The target is an Abi-like protein from Prevotellaceae, possibly just one domain of it: MTRPFNKHYSSPRISQYFDLQIKPFESWLTIITLTRNACCHHAHVWNKRNTIRAMIPNTMLRPWITLPTDSLRIYFNLCIIKYFVDVISQNNHMKKNLLDLLAQFPNIDIQAMGFPSNWEQEPIWQN

The starting design is an 81-residue minibinder: MDDEIKEEIEEKLEFLEENSDNEEVKRLKRVFEEIDEEIDDDEDEIDKYAALALLSVIEAFAFDGGKGKEMLKRLLFGDEE

The site is mostly helical. The binder's second helix lies along target I14, Y17, F18 and I88. Its third helix meets target L29, I32, I81 and V85, and its fourth reaches target C39, L98, L101 and M113. Charged and polar target residues, including R13, R36 and S89, border these greasy surfaces.

All structures and binding effects here are computed predictions, and experiments might show something different. Every substitution is in the binder, and each mutant is built on and compared with the baseline, the best design up to that point.

Binder D41, in the second helix, has no steady contact with the target. Would D41->K be a gain or a loss for binding?

Result: A predicted gain, and D41->K enters the baseline. The lysine finds no steady partner either, although binder R74 now packs against target H42 and hydrogen-bonds to it. Reversing a charge may alter the binder's overall electrostatics, but direct contacts at this position do not explain the gain.

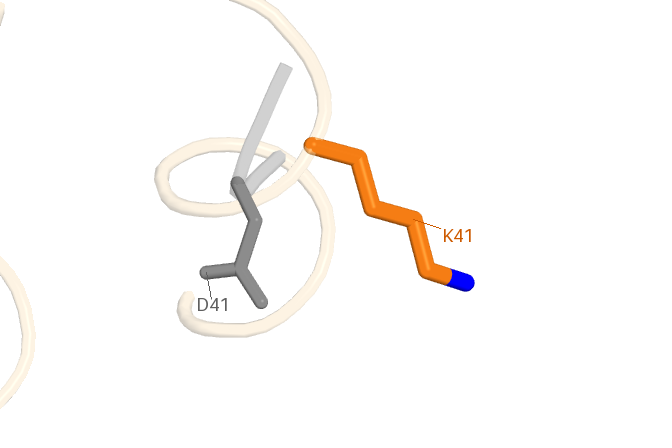
D41->K with the old binder laid onto the new pose, the old side chain gray and the new one orange; target residues, blue in these close-ups, are too distant to be drawn here. Throughout, dashed lines are the polar contacts of just the one model drawn; the text counts only contacts that most of the models share.

Binder F61, in the third helix, rests against target I81, V85 and M94. Is F61->D a good idea or a bad one for binding?

Result: A bad idea in the model, with a large drop in binding and no reliable pose. The likely cost is twofold: a broad nonpolar ring is gone, and a carboxylate that prefers water faces a hydrophobic patch.

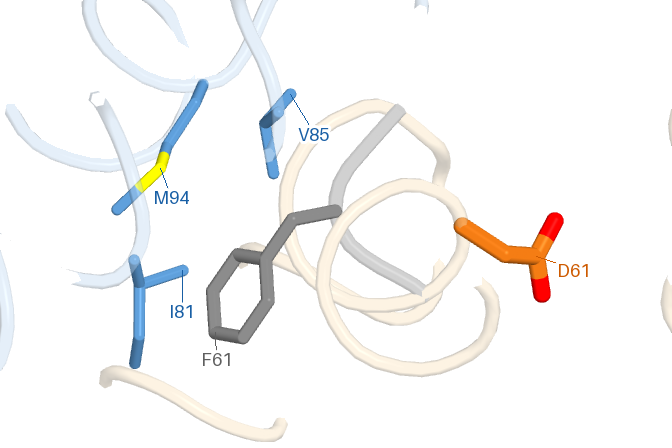
F61->D laid onto the earlier design's pose, with target I81, V85 and M94.

Binder Y49, in the third helix, only grazes target T33. How does Y49->Q affect recognition of the target?

Result: Predicted recognition improves, and Y49->Q is kept. Glutamine also just brushes T33. Binder E38 gains packing against target I14, while binder R74 lets go of target H42. A helix-friendly polar residue may suit this lightly engaged position, though the contacts offer no clear explanation.

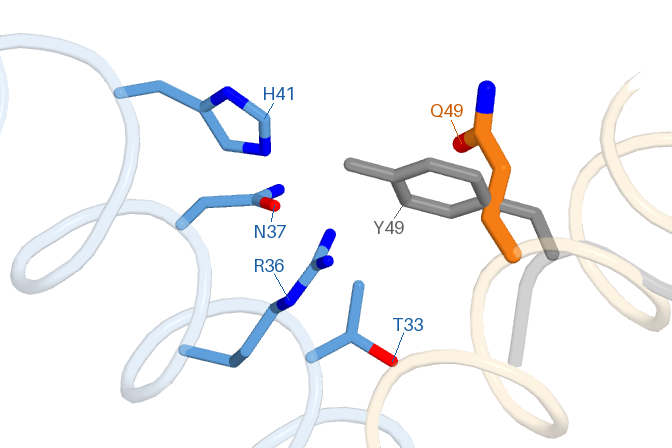
Y49->Q beside target T33, R36, N37 and H41.

Binder I58, in the third helix, packs against target I88. Following I58->M, how does the mutant compare with the baseline?

Result: It is predicted to bind worse, so I58 stays. Methionine reaches target F18 and F84 as well as I88, but binder L28 loses target I88 and binder F77 loses target L101. The change of shape may disturb neighbouring packing, so touching more residues need not mean a better fit.

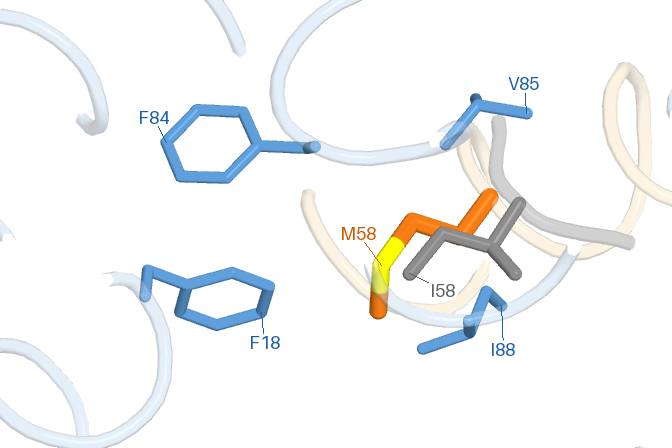
I58->M among target F18, F84, V85 and I88.

Binder K41 has no steady partner, A50 touches target L29, and L76, in the fourth helix, sits against target M113 and F115. Would K41->E + A50->I + L76->R be a gain or a loss?

Result: A large predicted loss, with no dependable pose. Arginine in the hydrophobic pocket around binder position 76 is a plausible cause. However, isoleucine also adds bulk at 50 and glutamate restores a negative charge at 41, so the blame cannot be assigned.

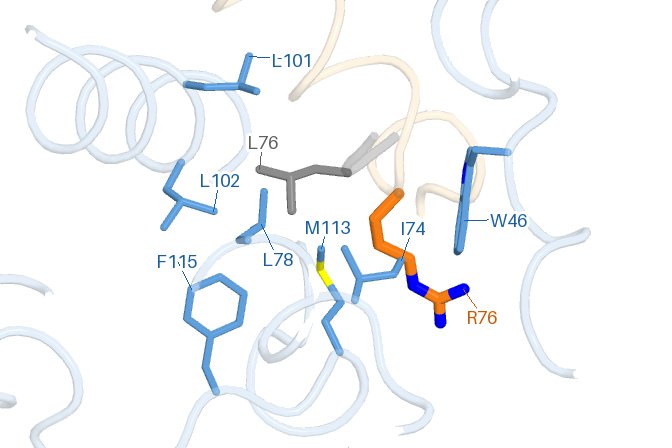
L76->R with target residues including L78, L101, L102, M113 and F115.

Binder E34, in the second helix, skims target P12 and I14. L76 contacts target M113 and F115, and the loop residue G78 has no steady contact. Is E34->W + L76->M + G78->K a good idea or a bad one?

Result: A good idea, as predicted affinity rises, and all three join the baseline. Binder W34 lies against target R13, I14 and Y17. Binder M76 keeps M113 and F115 and adds target L98 and I108, while binder K78 stays free. A broad ring covering a surface and a flexible chain filling a pocket are both plausible benefits, but neither is tested alone.

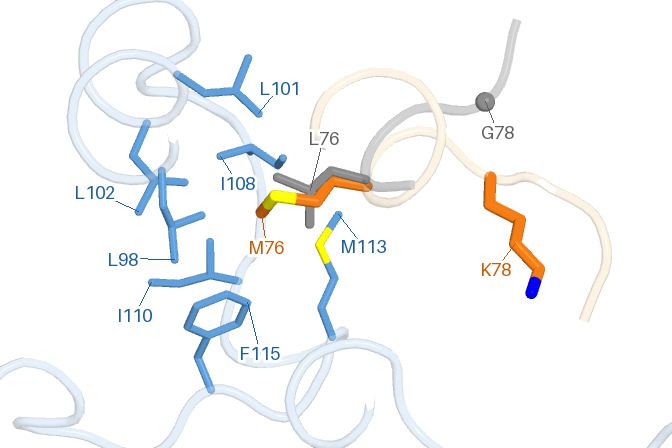
L76->M and G78->K, with target residues including L98, I108, M113 and F115.

The binder's loop residue I46 packs against target I14, F25 and L29. Binder A53 meets target I32, T33 and R36, and M76 meets target L98, I108, M113 and F115. What does I46->Y + A53->M + M76->I do to recognition?

Result: Predicted recognition suffers badly, and the mutant is dropped. Binder Y46 merely grazes target T30 and T33, M53 loses target I32, and I76 touches only target L101 and M113. Hydrophobic packing thins at all three positions, so any of them could contribute.

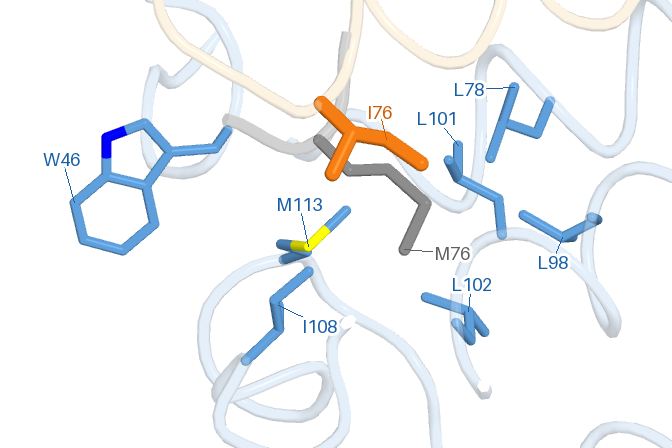
M76->I with target residues including L98, L101, I108 and M113.

Binder E24, in the second helix, hydrogen-bonds to target S89. A50 now only brushes target T33, and I58 packs against target V85 and I88. After E24->Q + A50->Q + I58->L, how does binding compare with the baseline?

Result: It is far worse in the model. Yet binder Q24 keeps the bond to S89, Q50 reaches target L29, and L58 adds target F84. Elsewhere, binder I35 loses target I14, A53 loses target I32, and the backbone of A60 loses its hydrogen bond to target H93. The binder may be seated differently, but no single substitution can be blamed.

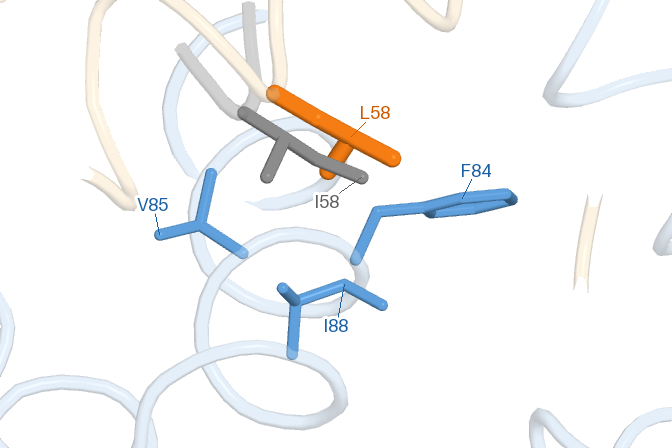
I58->L against target F84, V85 and I88.

Binder L75, in the fourth helix, touches target T35 and C39. Would L75->I be a gain or a loss?

Result: Neither, by prediction, so the baseline keeps leucine. Isoleucine holds T35 and trades C39 for target I74, while binder M71 loses target C39 and M76 loses target I108. This spot seems to accept either shape of a medium-sized hydrophobic side chain.

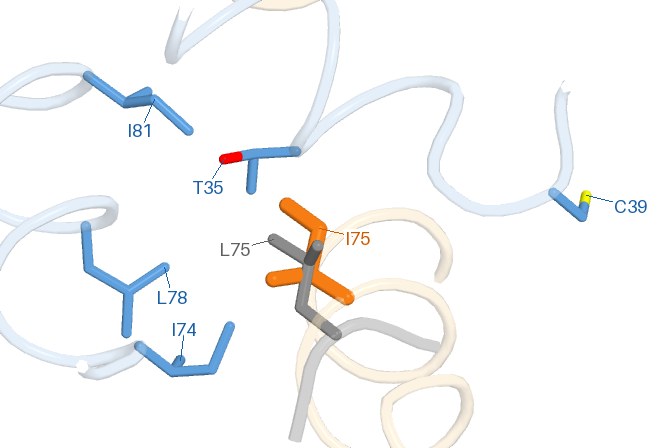
L75->I near target T35, C39, I74, L78 and I81.

Binder A53 sits against target I32, T33 and R36. G65, in the fourth helix, makes a backbone hydrogen bond to target H93, and the loop residue D79 has no steady partner. Is A53->M + G65->D + D79->E a good idea or a bad one?

Result: A bad idea, with predicted binding falling sharply. Binder M53 retains only R36. Binder D65 hydrogen-bonds to target H93 and N97, and E79 just reaches target H44. Both mutants carrying M53 so far lose its contact with target I32 and fare poorly, which suggests room for only a small residue, although other substitutions accompany it each time.

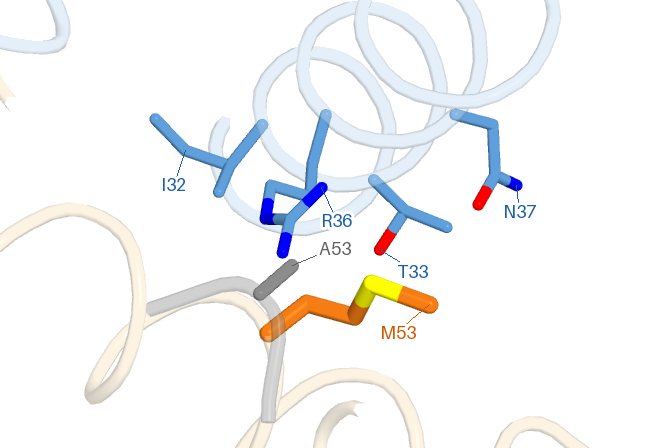
A53->M facing target I32, T33, R36 and N37.

Binder D42, in the loop after the second helix, makes no steady contact. How does D42->Y affect recognition?

Result: Predicted recognition suffers greatly. The tyrosine packs against target H8 and binder K69 gains a salt bridge with target D100, but binder E38 leaves target I14 and E45 leaves target E26. Aspartate may help shape the loop, though the contacts alone do not account for so large a drop.

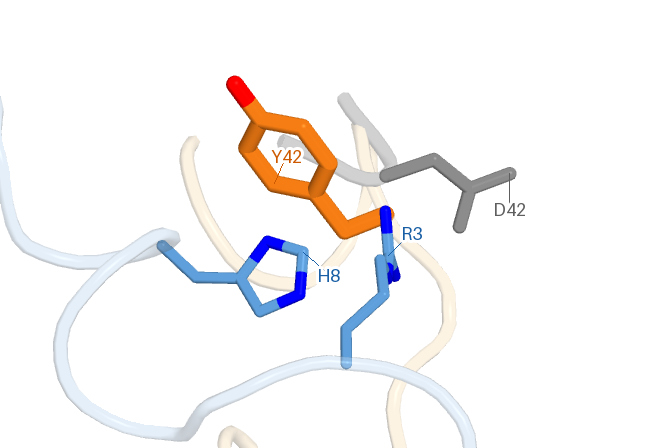
D42->Y near target R3 and H8.

Binder E24 hydrogen-bonds to target S89, E37 forms a salt bridge with target R13, and I58 rests on target V85 and I88. Following E24->I + E37->D + I58->P, how does the mutant compare?

Result: It is predicted to bind far worse, and no trustworthy pose emerges. Proline could disrupt the third helix, the isoleucine side chain cannot hydrogen-bond to S89, and aspartate has less reach toward R13. Their effects cannot be separated here.

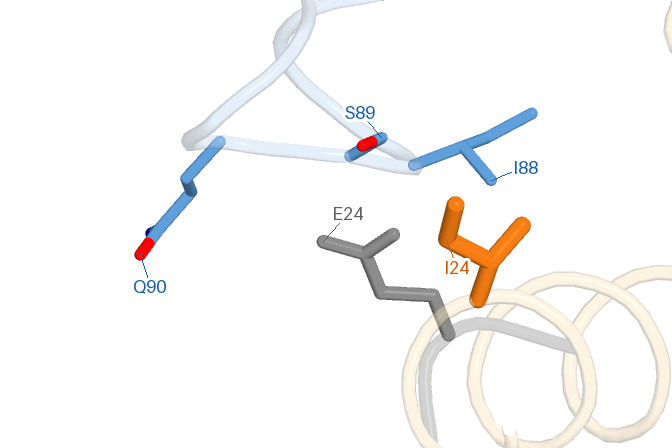
E24->I beside target I88, S89 and Q90.

Binder E37 pairs with target R13, the loop residue E45 lies against the like-charged target E26, and K73 packs against target L101. Would E37->R + E45->R + K73->F be a gain or a loss?

Result: A large predicted loss. Binder R45 does form a salt bridge with E26, and F73 adds target F105. However, binder R37 has no steady partner, and the backbones of binder A60 and F61 lose hydrogen bonds to target H93. These losses may outweigh the new contacts, so an attractive charge pair is no guarantee of a better design.

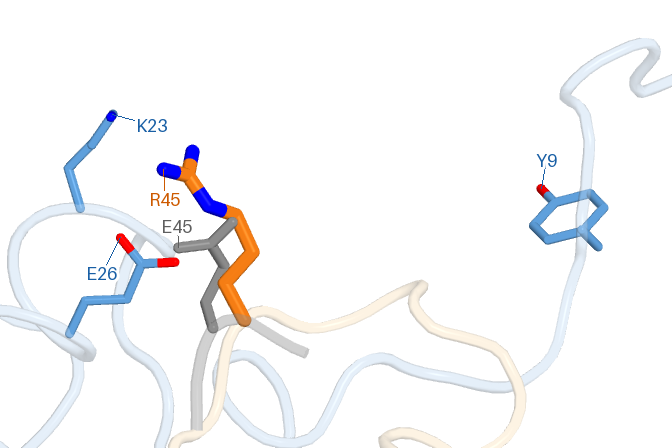
E45->R with target Y9, K23 and E26.

Binder I46 nestles against target I14, F25 and L29. Is I46->Y, on its own, a good idea or a bad one?

Result: A bad idea, as predicted binding drops. Tyrosine gives up that hydrophobic cluster and hydrogen-bonds to target T30, while binder D42 and D47 meet target H8. The larger ring probably does not fit where isoleucine does. The decline is milder than with I46->Y + A53->M + M76->I, suggesting that one or both of the other substitutions add harm there.

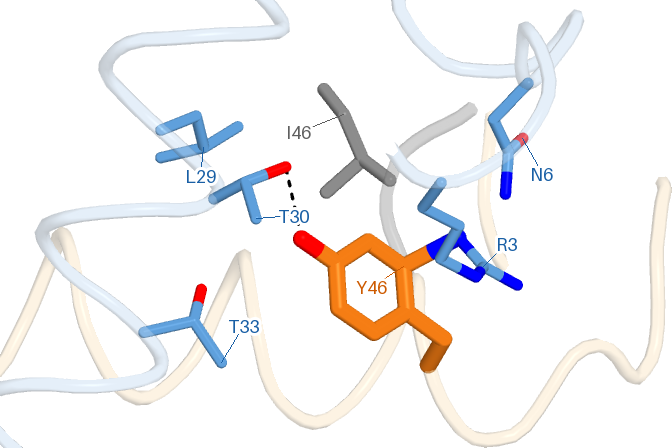
I46->Y with the old binder laid onto the new pose, near target R3, N6, L29, T30 and T33.

Binder L28, in the second helix, leans on target I88. What does L28->V do to recognition?

Result: Recognition suffers in the prediction. Valine still touches I88, but binder E38 loses target I14 and E45 moves off target E26. Valine is shorter and less suited to helices than leucine, so it may support this part of the interface less well.

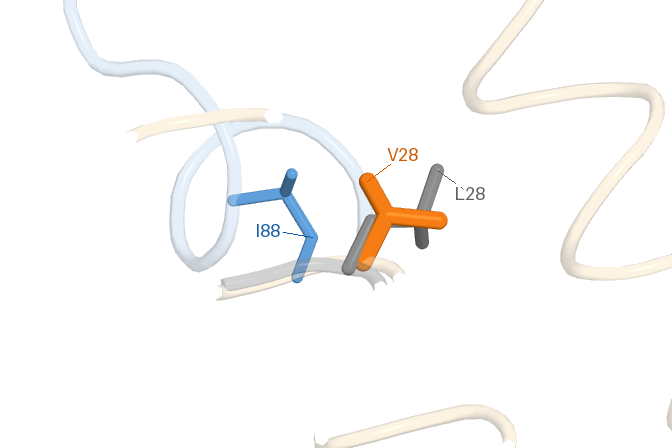
L28->V against target I88.

Binder R27, in the second helix, hydrogen-bonds to the backbone of target I88. With R27->K, how does binding compare with the baseline?

Result: It is predicted to be worse. Lysine packs against I88 without making that bond, and binder A60 and F61 lose backbone hydrogen bonds to target H93. Since the charge is unchanged, arginine's reach and hydrogen-bonding geometry are probably what matter.

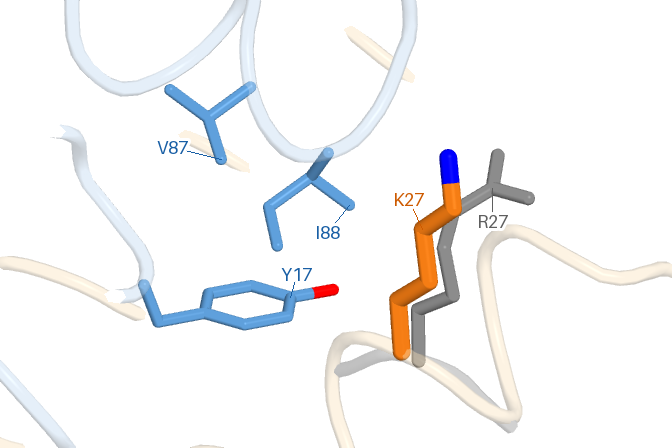
R27->K near target Y17, V87 and I88.

Binder F61 packs against target I81, V85 and M94, and its backbone hydrogen-bonds to target H93. Would F61->Y be a gain or a loss?

Result: A large loss in the model. Tyrosine touches the same hydrophobic residues, but the bonds to H93 disappear. The added hydroxyl may be hard to accommodate in this nonpolar pocket and may nudge the backbone out of place.

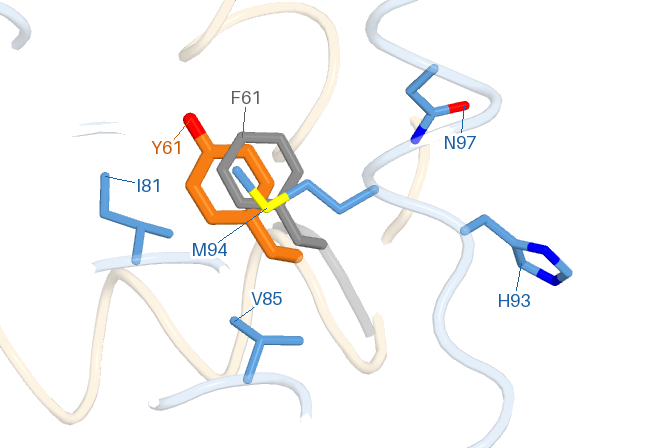
F61->Y among target I81, V85, H93, M94 and N97.

The baseline still has F61 against target I81, V85 and M94, with its backbone bonded to target H93. Is F61->L a good idea or a bad one?

Result: A bad idea, with predicted binding falling steeply. Leucine keeps V85 and M94 but loses I81 and the bonds to H93. Taken with aspartate and tyrosine, this suggests that the pocket needs both the size of phenylalanine and its wholly nonpolar ring.

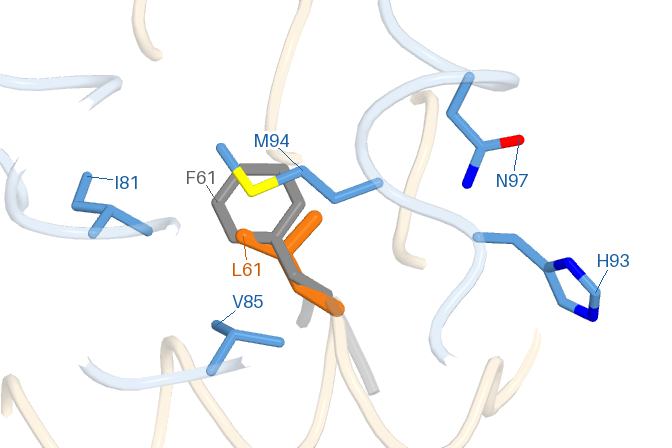
F61->L among target I81, V85, H93, M94 and N97.

The best design overall carries E34->W + D41->K + Y49->Q + L76->M + G78->K. It has a confidently modelled interface and is predicted to bind far better than the starting design.

Its sequence is: MDDEIKEEIEEKLEFLEENSDNEEVKRLKRVFEWIDEEIDKDEDEIDKQAALALLSVIEAFAFDGGKGKEMLKRLMFKDEE

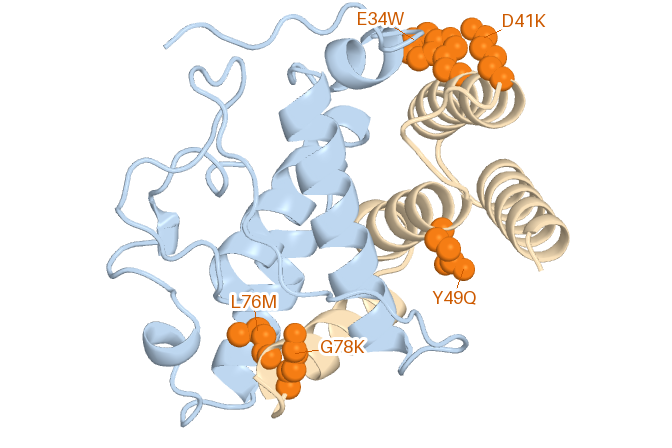
The whole final complex, with the target pale blue, the binder pale orange and the side chains that differ from the start as orange spheres.

For this target, the predictions favor closely fitted hydrophobic side chains edged by precise hydrogen bonds. The clearest preference is phenylalanine at binder position 61, against target I81, V85 and M94, with the nearby binder backbone bonded to target H93. They also favor binder I58 and L28 on target I88, binder R27 bonded to that residue's backbone, and binder I46 in the cluster of target I14, F25 and L29. Leucine and isoleucine serve about equally at binder position 75.

Evidence from combined substitutions is less certain. It points to tryptophan at binder position 34 over target R13, I14 and Y17, methionine at 76 in the pocket lined by target L98, I108, M113 and F115, and a small residue at 53. It is also consistent with keeping binder E37 paired with target R13. At the margins, binder K41 and Q49 are each favored, for reasons the contacts leave open.

The predictions argue against charge or a hydroxyl in the pocket for binder F61, tyrosine at binder positions 42 and 46, and smaller side chains at 28 and 61. Arginine at 76 and proline at 58 are suspect too. Even a conservative substitution, or one that adds contacts, can lower predicted binding, so each is best judged by the fit of the whole interface.